# Shaping a nanobody against a response regulatory domain

The target is a response regulatory domain-containing protein from the Microgenomates group.

Target sequence: MKSILLVEDDLDIQTIYSQKLELEGYKVLLASDAHQGLSILKSDHQDLILLDIMLPGKINGFEFLEYIKKDEKLKNIPIIVLTNLDTEKESALRLGARDYLIKANTNLNEIVAKVKKYI

Starting nanobody: QVQLQESGGGLVQAGGSLRLSCAASGQLSDVLAMGWFRQAPGKEREFVALIRLFSGRTYYADSVQGRFTISRDNAETTVYLQMNSLKPEDTAVYYCAASEKIGARRASQFNYWGQGTQVTVSS

The predicted pose of the binder on its target:
């Protein structure tokens, strides 16, 4: 069973996205900020990361992306950015994100299709 | 596959109230949010209010905050807009809209639309 880390601070979005992905046969772990996401990655293998770059706390989503891509054990995990910020696609892809989706423009089936593309 | 039917529009004096209703029917299982937009003559359609169907969380445009209330009948798929302290500037065609996208806030992000109901606020 493939495992997905969802880094997202909106509780409605956490619930809606994780329920859909679990119905599709994925295990989903939830983090509400970058620190929680890094903690999970230290203790659990993840096959894919869904990342909102608009995160609360001291570590922003771009810093999280950089941490992952500089770590030899983690850098090959595909990261899909899933966010409402619509101006940072080029920057996120340059930092190593595999894809960039706007939450307000993307339905649940489209999220599943993108996940299946990478795992 | 989703049909939206508005009702409750009309003519009202400034300071008055109206309640709009939007009855949703069809295949609603993928609808994550419902809301209201409005369009005055010669202007673009603008966001008014939204309710997320999963949680009941609501969002309002600044221009209506504190005067309008969006709500929903949990036993039915009807969404209401209670409009209090109406101003002539609220005069517009009001559209019910529904989206399959949890983050939708702009008109282009809504999948389904009603035909609209006219609200006219006289001074």

The site combines acidic residues (Asp10, Asp12), a largely nonpolar helical patch (Ile13, Thr15, Ile16, Tyr17), Asn84 and the stretch from Lys103 to Leu108. Nothing here is measured: structures and binding outcomes are all computed.

Each candidate carries substitutions in the template, the best nanobody so far. Nanobody numbering is sequential, and its binding loops are CDR1, CDR2 and CDR3. Below, residues belong to the nanobody unless assigned to the target.

## Isoleucine in place of Ser55, arginine in place of Lys101, alanine in place of Gly103

Problem: How does this combined CDR2 and CDR3 change fare?

Solution: Predicted binding is greatly reduced. In the template, Ser55 hydrogen-bonds to target Asp12, Lys101 rests against target Ala104 and Asn105, and Gly103 makes little contact. Isoleucine lacks serine's hydroxyl, but the candidate cannot be placed reliably, leaving the cause open.

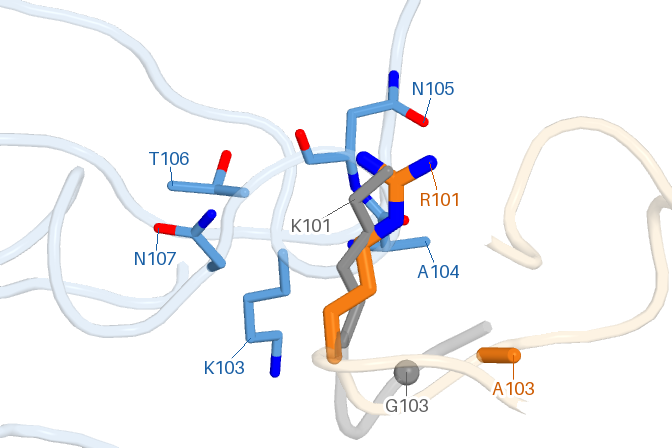
Arg101 and Ala103 overlaid on the template's pose near target Lys103 to Asn107, with old side chains gray, new ones orange and target residues blue. In every panel, a dashed line is a polar contact in that particular model; the text follows the consensus of the predictions, so the two can differ.

## Asparagine in place of Ser55, glutamine in place of Arg57, tyrosine in place of Gln109

Problem: What do these neutral side chains do?

Solution: Computed binding goes down sharply, with no dependable pose. Glutamine cannot reproduce Arg57's salt bridges to target Asp10 and Asp12. Hydrogen bonds from Ser55 to target Asp12 and from Gln109 to target Asn105 may also suffer.

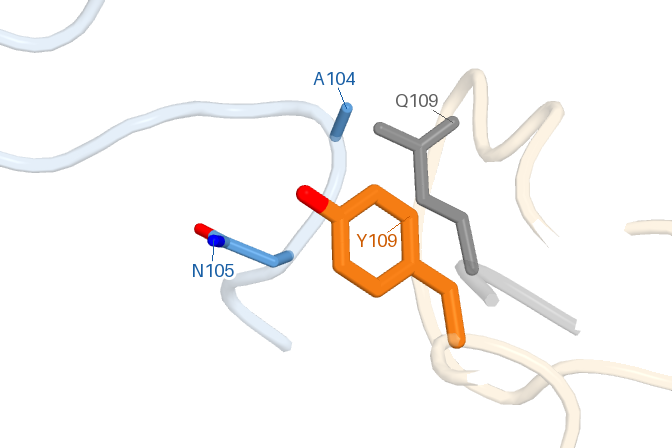
Tyrosine in place of Gln109, with target Ala104 and Asn105.

## Glutamate in place of Phe54

Problem: Does an acid suit this CDR2 position?

Solution: The candidate ranks far worse, and its placement is uncertain. Phe54 lies against target Thr15 and Ile16, a surface that probably offers little to repay the cost of burying a charge.

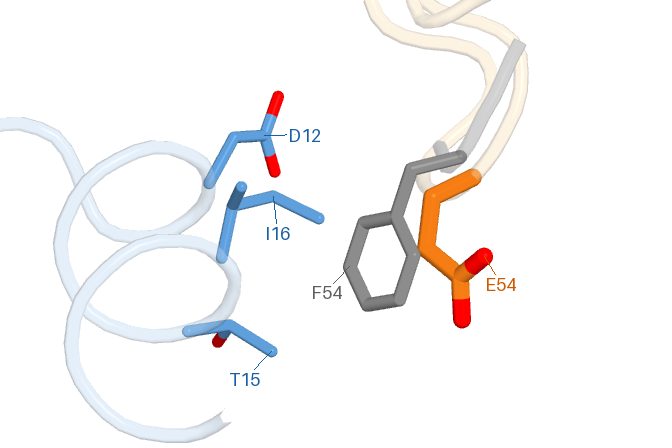
Glutamate in place of Phe54, with target Asp12, Thr15 and Ile16.

## Tryptophan in place of Leu32, leucine in place of Gly103

Problem: What follows from enlarging residues in CDR1 and CDR3?

Solution: The pair is predicted to diminish binding greatly. Leu32 meets target Leu108, while Gly103 grazes target Asn84 and Ala104. Crowding is plausible, though no reliable structure emerges to show it.

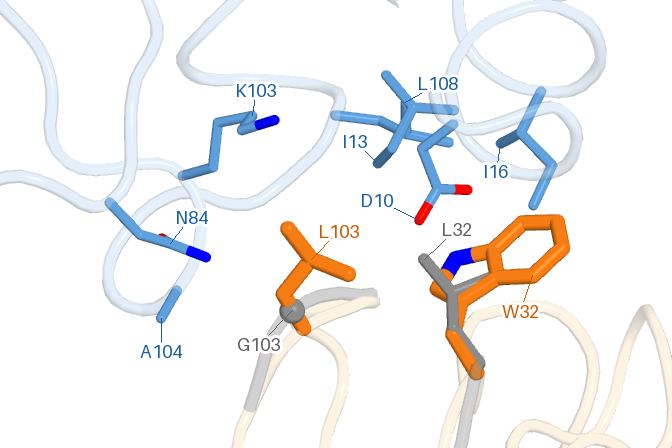
New Trp32 and Leu103, with target Ile16, Asn84, Ala104 and Leu108.

## Proline in place of Ser55, phenylalanine in place of Arg57

Problem: How does a less polar CDR2 rank?

Solution: It ranks far worse and finds no convincing position. Neither new side chain can hydrogen-bond or pair with a charge as the old ones do, which probably leaves target Asp10 and Asp12 short of partners.

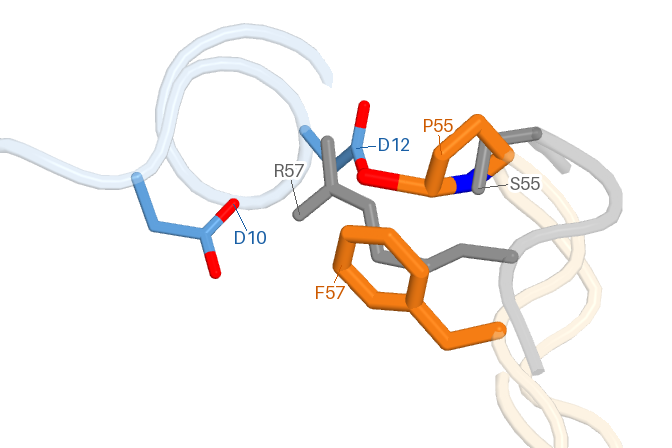
New Pro55 and Phe57, with target Asp10 and Asp12.

## Tyrosine in place of Ile102, leucine in place of Gly103, valine in place of Ala104

Problem: What happens when neighbouring CDR3 residues all grow?

Solution: Computed binding goes down steeply. Ile102 nestles against target Ile13 and Tyr17, while the next two residues only skim the surface. The bulkier loop may not fit, but its placement is too uncertain to tell.

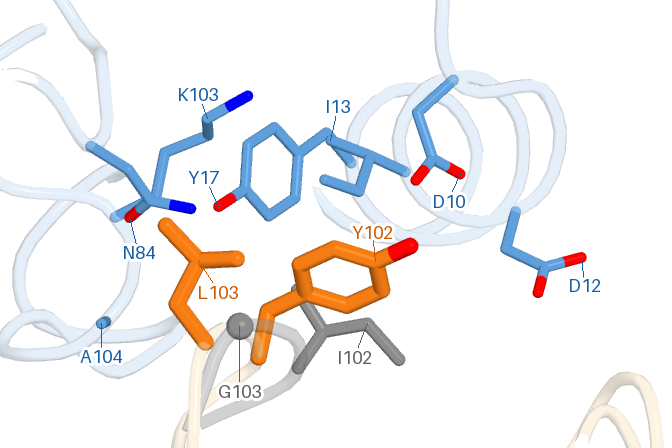
Tyr102 and Leu103 overlaid on the template's pose, with target Ile13, Tyr17 and Asn84.

## Serine in place of Arg57

Problem: Does a small polar residue serve here in CDR2?

Solution: Predicted binding is reduced, and the pose becomes doubtful. Serine has neither the charge nor the reach for arginine's salt bridges to target Asp10 and Asp12. The starting nanobody remains the template.

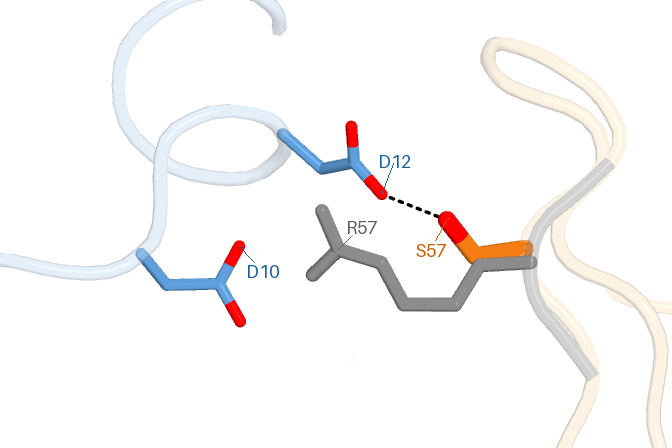
Serine in place of Arg57, with target Asp10 and Asp12.

## Lysine in place of Arg57, proline in place of Ala107

Problem: How does another basic residue fare alongside a CDR3 proline?

Solution: Predicted binding is improved, making this the template. The contacts do not explain why: Lys57 gives up the salt bridges and merely brushes target Asp12, while position 107 has no lasting contact before or after. Proline may stiffen the loop, but its effect is not isolated.

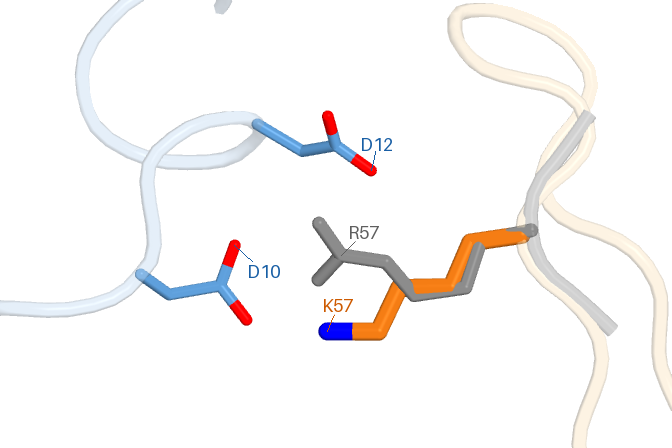
Lysine in place of Arg57, with target Asp10 and Asp12.

## Aspartate in place of Gly103

Problem: Does an acid suit this CDR3 position?

Solution: Computed binding goes up markedly, and the substitution is kept. Where glycine only grazes the surface, aspartate hydrogen-bonds to target Asn84 and fits against target Asn84 and Ala104. This polar anchor apparently outweighs Ile102's lost contact with target Tyr17.

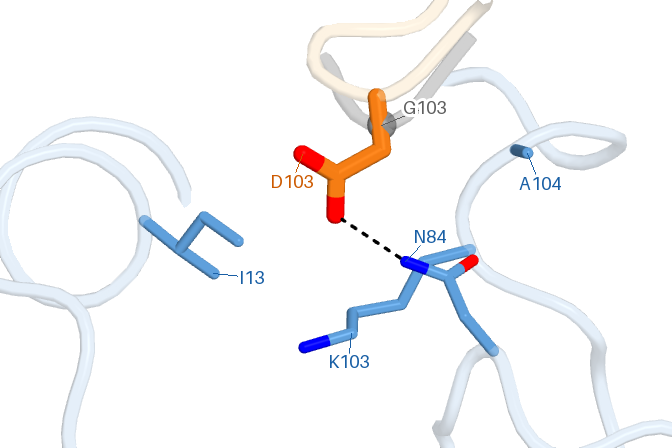
Aspartate in place of Gly103, with target Asn84, Lys103 and Ala104.

## Tyrosine in place of Phe54, arginine in place of Lys57, aspartate in place of Glu100

Problem: What do these conservative substitutions do together?

Solution: They are predicted to boost binding, and all enter the template. Tyr54 keeps the ring's contacts with target Asp12, Thr15 and Ile16, and Arg57 regains its salt bridges. Asp100 hydrogen-bonds to target Asn107, which the longer glutamate hardly engages. Asp103 also gains a salt bridge to target Lys103. No single substitution can take the credit.

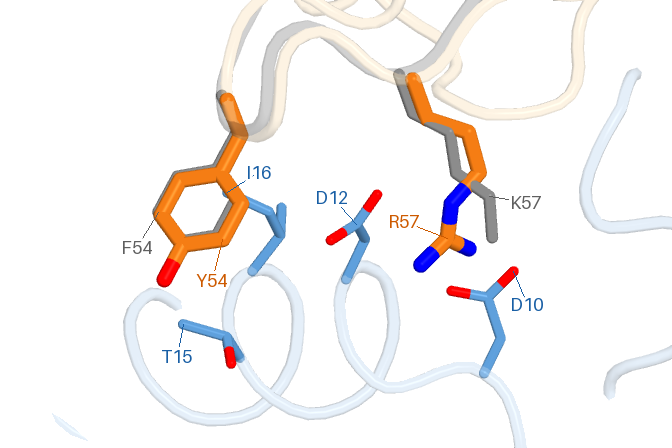
New Tyr54 and Arg57, with target Asp10, Asp12, Thr15 and Ile16.

## Tryptophan in place of Arg57, arginine in place of Asp103

Problem: What if CDR2 loses an arginine and CDR3 gains one?

Solution: The candidate ranks worse. Trp57 trades salt bridges for a glancing contact with target Asp12. Arg103 still lies against target Asn84 and Lys103, but without aspartate's hydrogen bond and salt bridge. These losses seem to outweigh removing an acid from beside target Asp10.

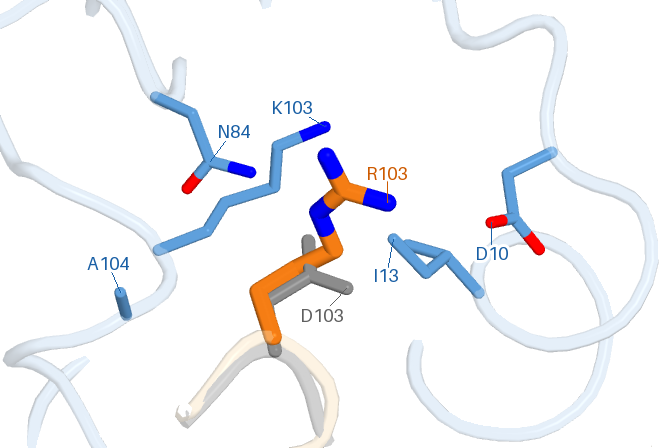
Arginine in place of Asp103, with target Asp10, Asn84 and Lys103.

## Glycine in place of Arg52, alanine in place of Asp100

Problem: What comes of trimming charged residues in CDR2 and CDR3?

Solution: Predicted binding is greatly reduced, with no trustworthy pose. Arg52 forms salt bridges to target Asp10 and Asp12, and Asp100 hydrogen-bonds to target Asn107. The replacements lack the necessary groups, and either loss could matter.

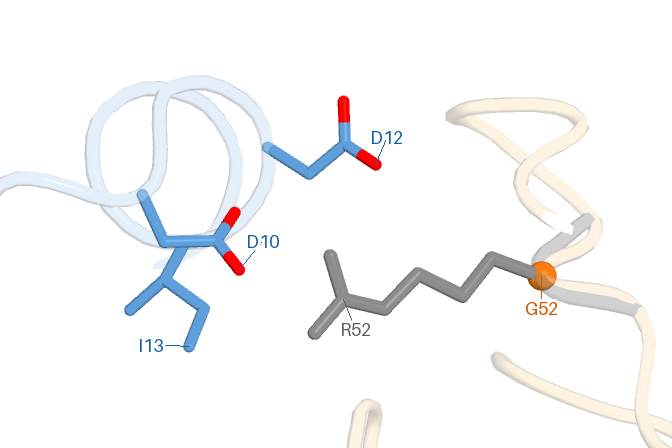
Glycine in place of Arg52, overlaid on the template's pose, with target Asp10, Asp12 and Ile13.

## Methionine in place of Ile102, leucine in place of Ala104

Problem: How do longer nonpolar side chains fare in CDR3?

Solution: They rank far worse. Position 102 shifts from target Asp12 and Ile13 to target Ile13 and Ile16, and Leu104 makes fuller contact with target Ala104. Between them, however, Asp103 loses its close fit against target Asn84, Lys103 and Ala104, suggesting that the loop is displaced.

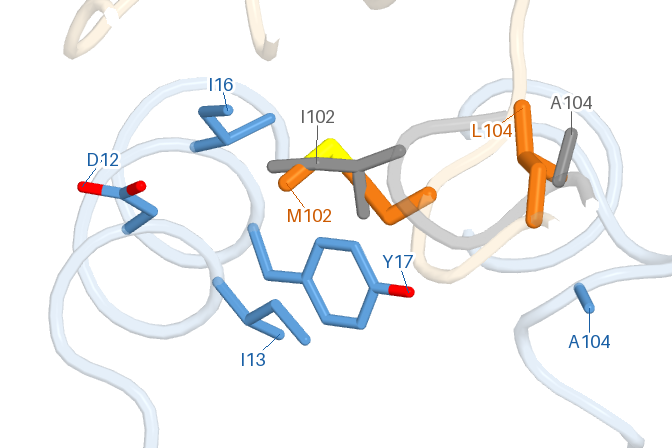
New Met102 and Leu104, with target Ile13, Ile16 and Ala104.

## Histidine in place of Arg52, lysine in place of both Ser55 and Arg57

Problem: What does rearranging CDR2's basic groups do?

Solution: Computed binding goes down sharply. Lys55 turns a hydrogen bond to target Asp12 into a salt bridge, but His52 has no persistent contact and Lys57 scarcely reaches target Asp10. The new pairing probably cannot replace both arginines, whose flat, charged tips suit carboxylates.

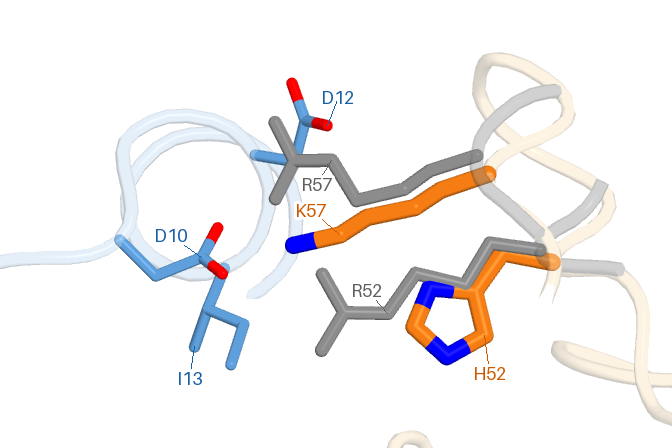
New His52 and Lys57, with target Asp10, Asp12 and Ile13.

## Valine in place of Ile102, glycine in place of Asp103

Problem: How does a slimmer CDR3 compare?

Solution: It is predicted to diminish binding greatly. Val102 keeps target Ile13 and exchanges target Asp12 for target Tyr17, while Gly103 forfeits the bonds to target Asn84 and Lys103. Aspartate's earlier gain on its own makes its removal a likely contributor.

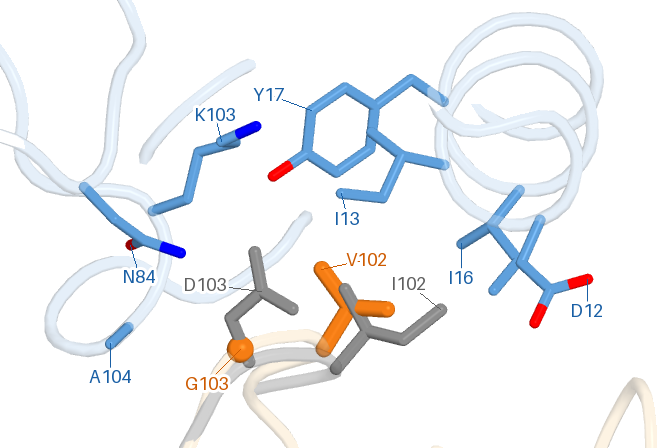
New Val102 and Gly103, with target Ile13, Tyr17, Asn84 and Lys103.

## Asparagine in place of Ile102

Problem: Does a polar residue of similar size suit this CDR3 position?

Solution: Predicted binding is reduced. Asn102 still meets target Ile13 and adds a backbone-to-backbone hydrogen bond with target Ala104, but Leu32 leaves target Ile16 and Tyr54 leaves target Thr15. Isoleucine may seat the nanobody better on the nonpolar patch.

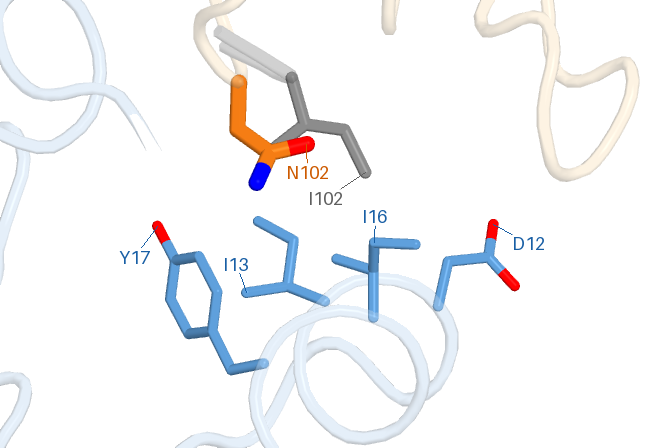
Asparagine in place of Ile102, with target Asp12, Ile13, Ile16 and Tyr17.

## Glutamine in place of Asp100

Problem: What does a longer, neutral side chain do here in CDR3?

Solution: Computed binding goes down. The hydrogen bond to target Asn107 gives way to a faint contact, and Asp103 fits less closely against target Lys103. Glutamate also engages target Asn107 poorly, so aspartate's shorter length probably matters.

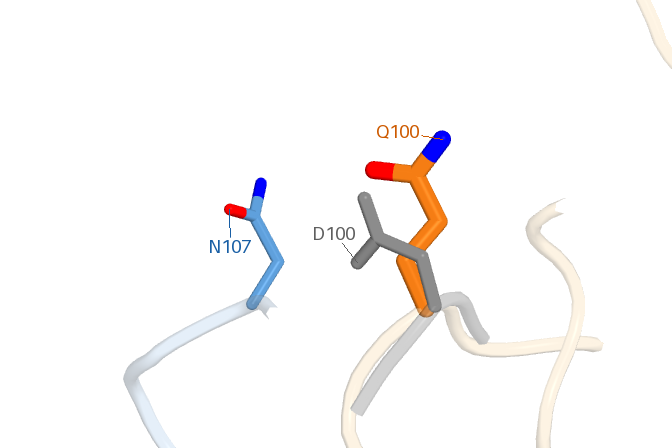
Glutamine in place of Asp100, with target Asn107.

## Lysine in place of Arg52, asparagine in place of Gln109

Problem: How do these like-for-like changes in CDR2 and CDR3 rank?

Solution: They rank far worse. Asn109 keeps glutamine's contacts with target Ala104 and Asn105 and adds a hydrogen bond to the former's backbone. Lys52 loses all steady contact, including the salt bridges to target Asp10 and Asp12, making it the likelier cause.

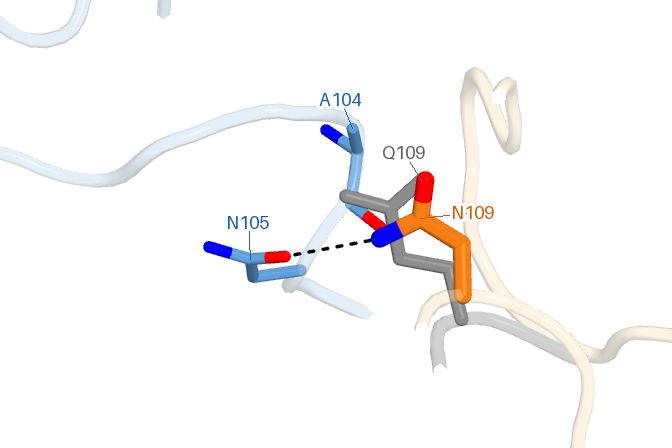
Asparagine in place of Gln109, with target Ala104 and Asn105.

## The resulting design

The best design has tyrosine in place of Phe54, aspartate in place of both Glu100 and Gly103, and proline in place of Ala107. It ranks far better than the start, and its interface is predicted with confidence.

Final nanobody: QVQLQESGGGLVQAGGSLRLSCAASGQLSDVLAMGWFRQAPGKEREFVALIRLYSGRTYYADSVQGRFTISRDNAETTVYLQMNSLKPEDTAVYYCAASDKIDARRPSQFNYWGQGTQVTVSS

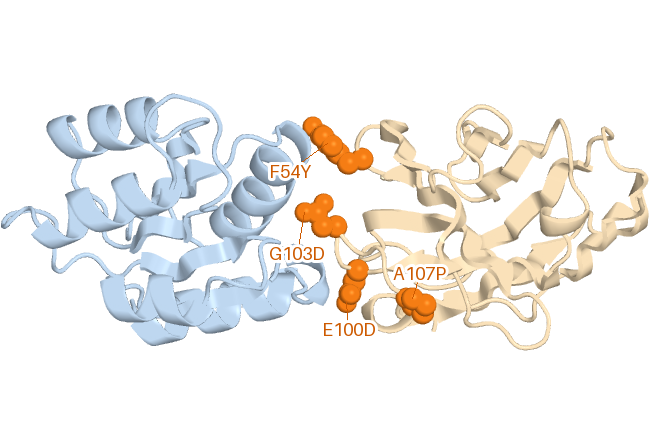
The whole complex, with the target pale blue, the nanobody pale orange and side chains that differ from the start as orange spheres.

## What this target wants

The predictions favor arginines at positions 52 and 57 facing target Asp10 and Asp12, supported by Ser55's hydroxyl. Position 57 seems more forgiving, since lysine appears there in an improved candidate. For the nonpolar surface, they favor Leu32, Ile102 and an aromatic ring at 54.

In CDR3 they favor short acids: Asp100 for target Asn107 and, most clearly, Asp103 for target Asn84 and Lys103. Lys101 and Gln109 cover target Ala104 and Asn105, while Pro107's contribution remains uncertain.

The predictions argue against an acid at 54, serine at 57, glutamine at 100 and asparagine at 102. From combined substitutions only, they also discourage replacing Arg52 or adding nonpolar bulk at positions 102 to 104.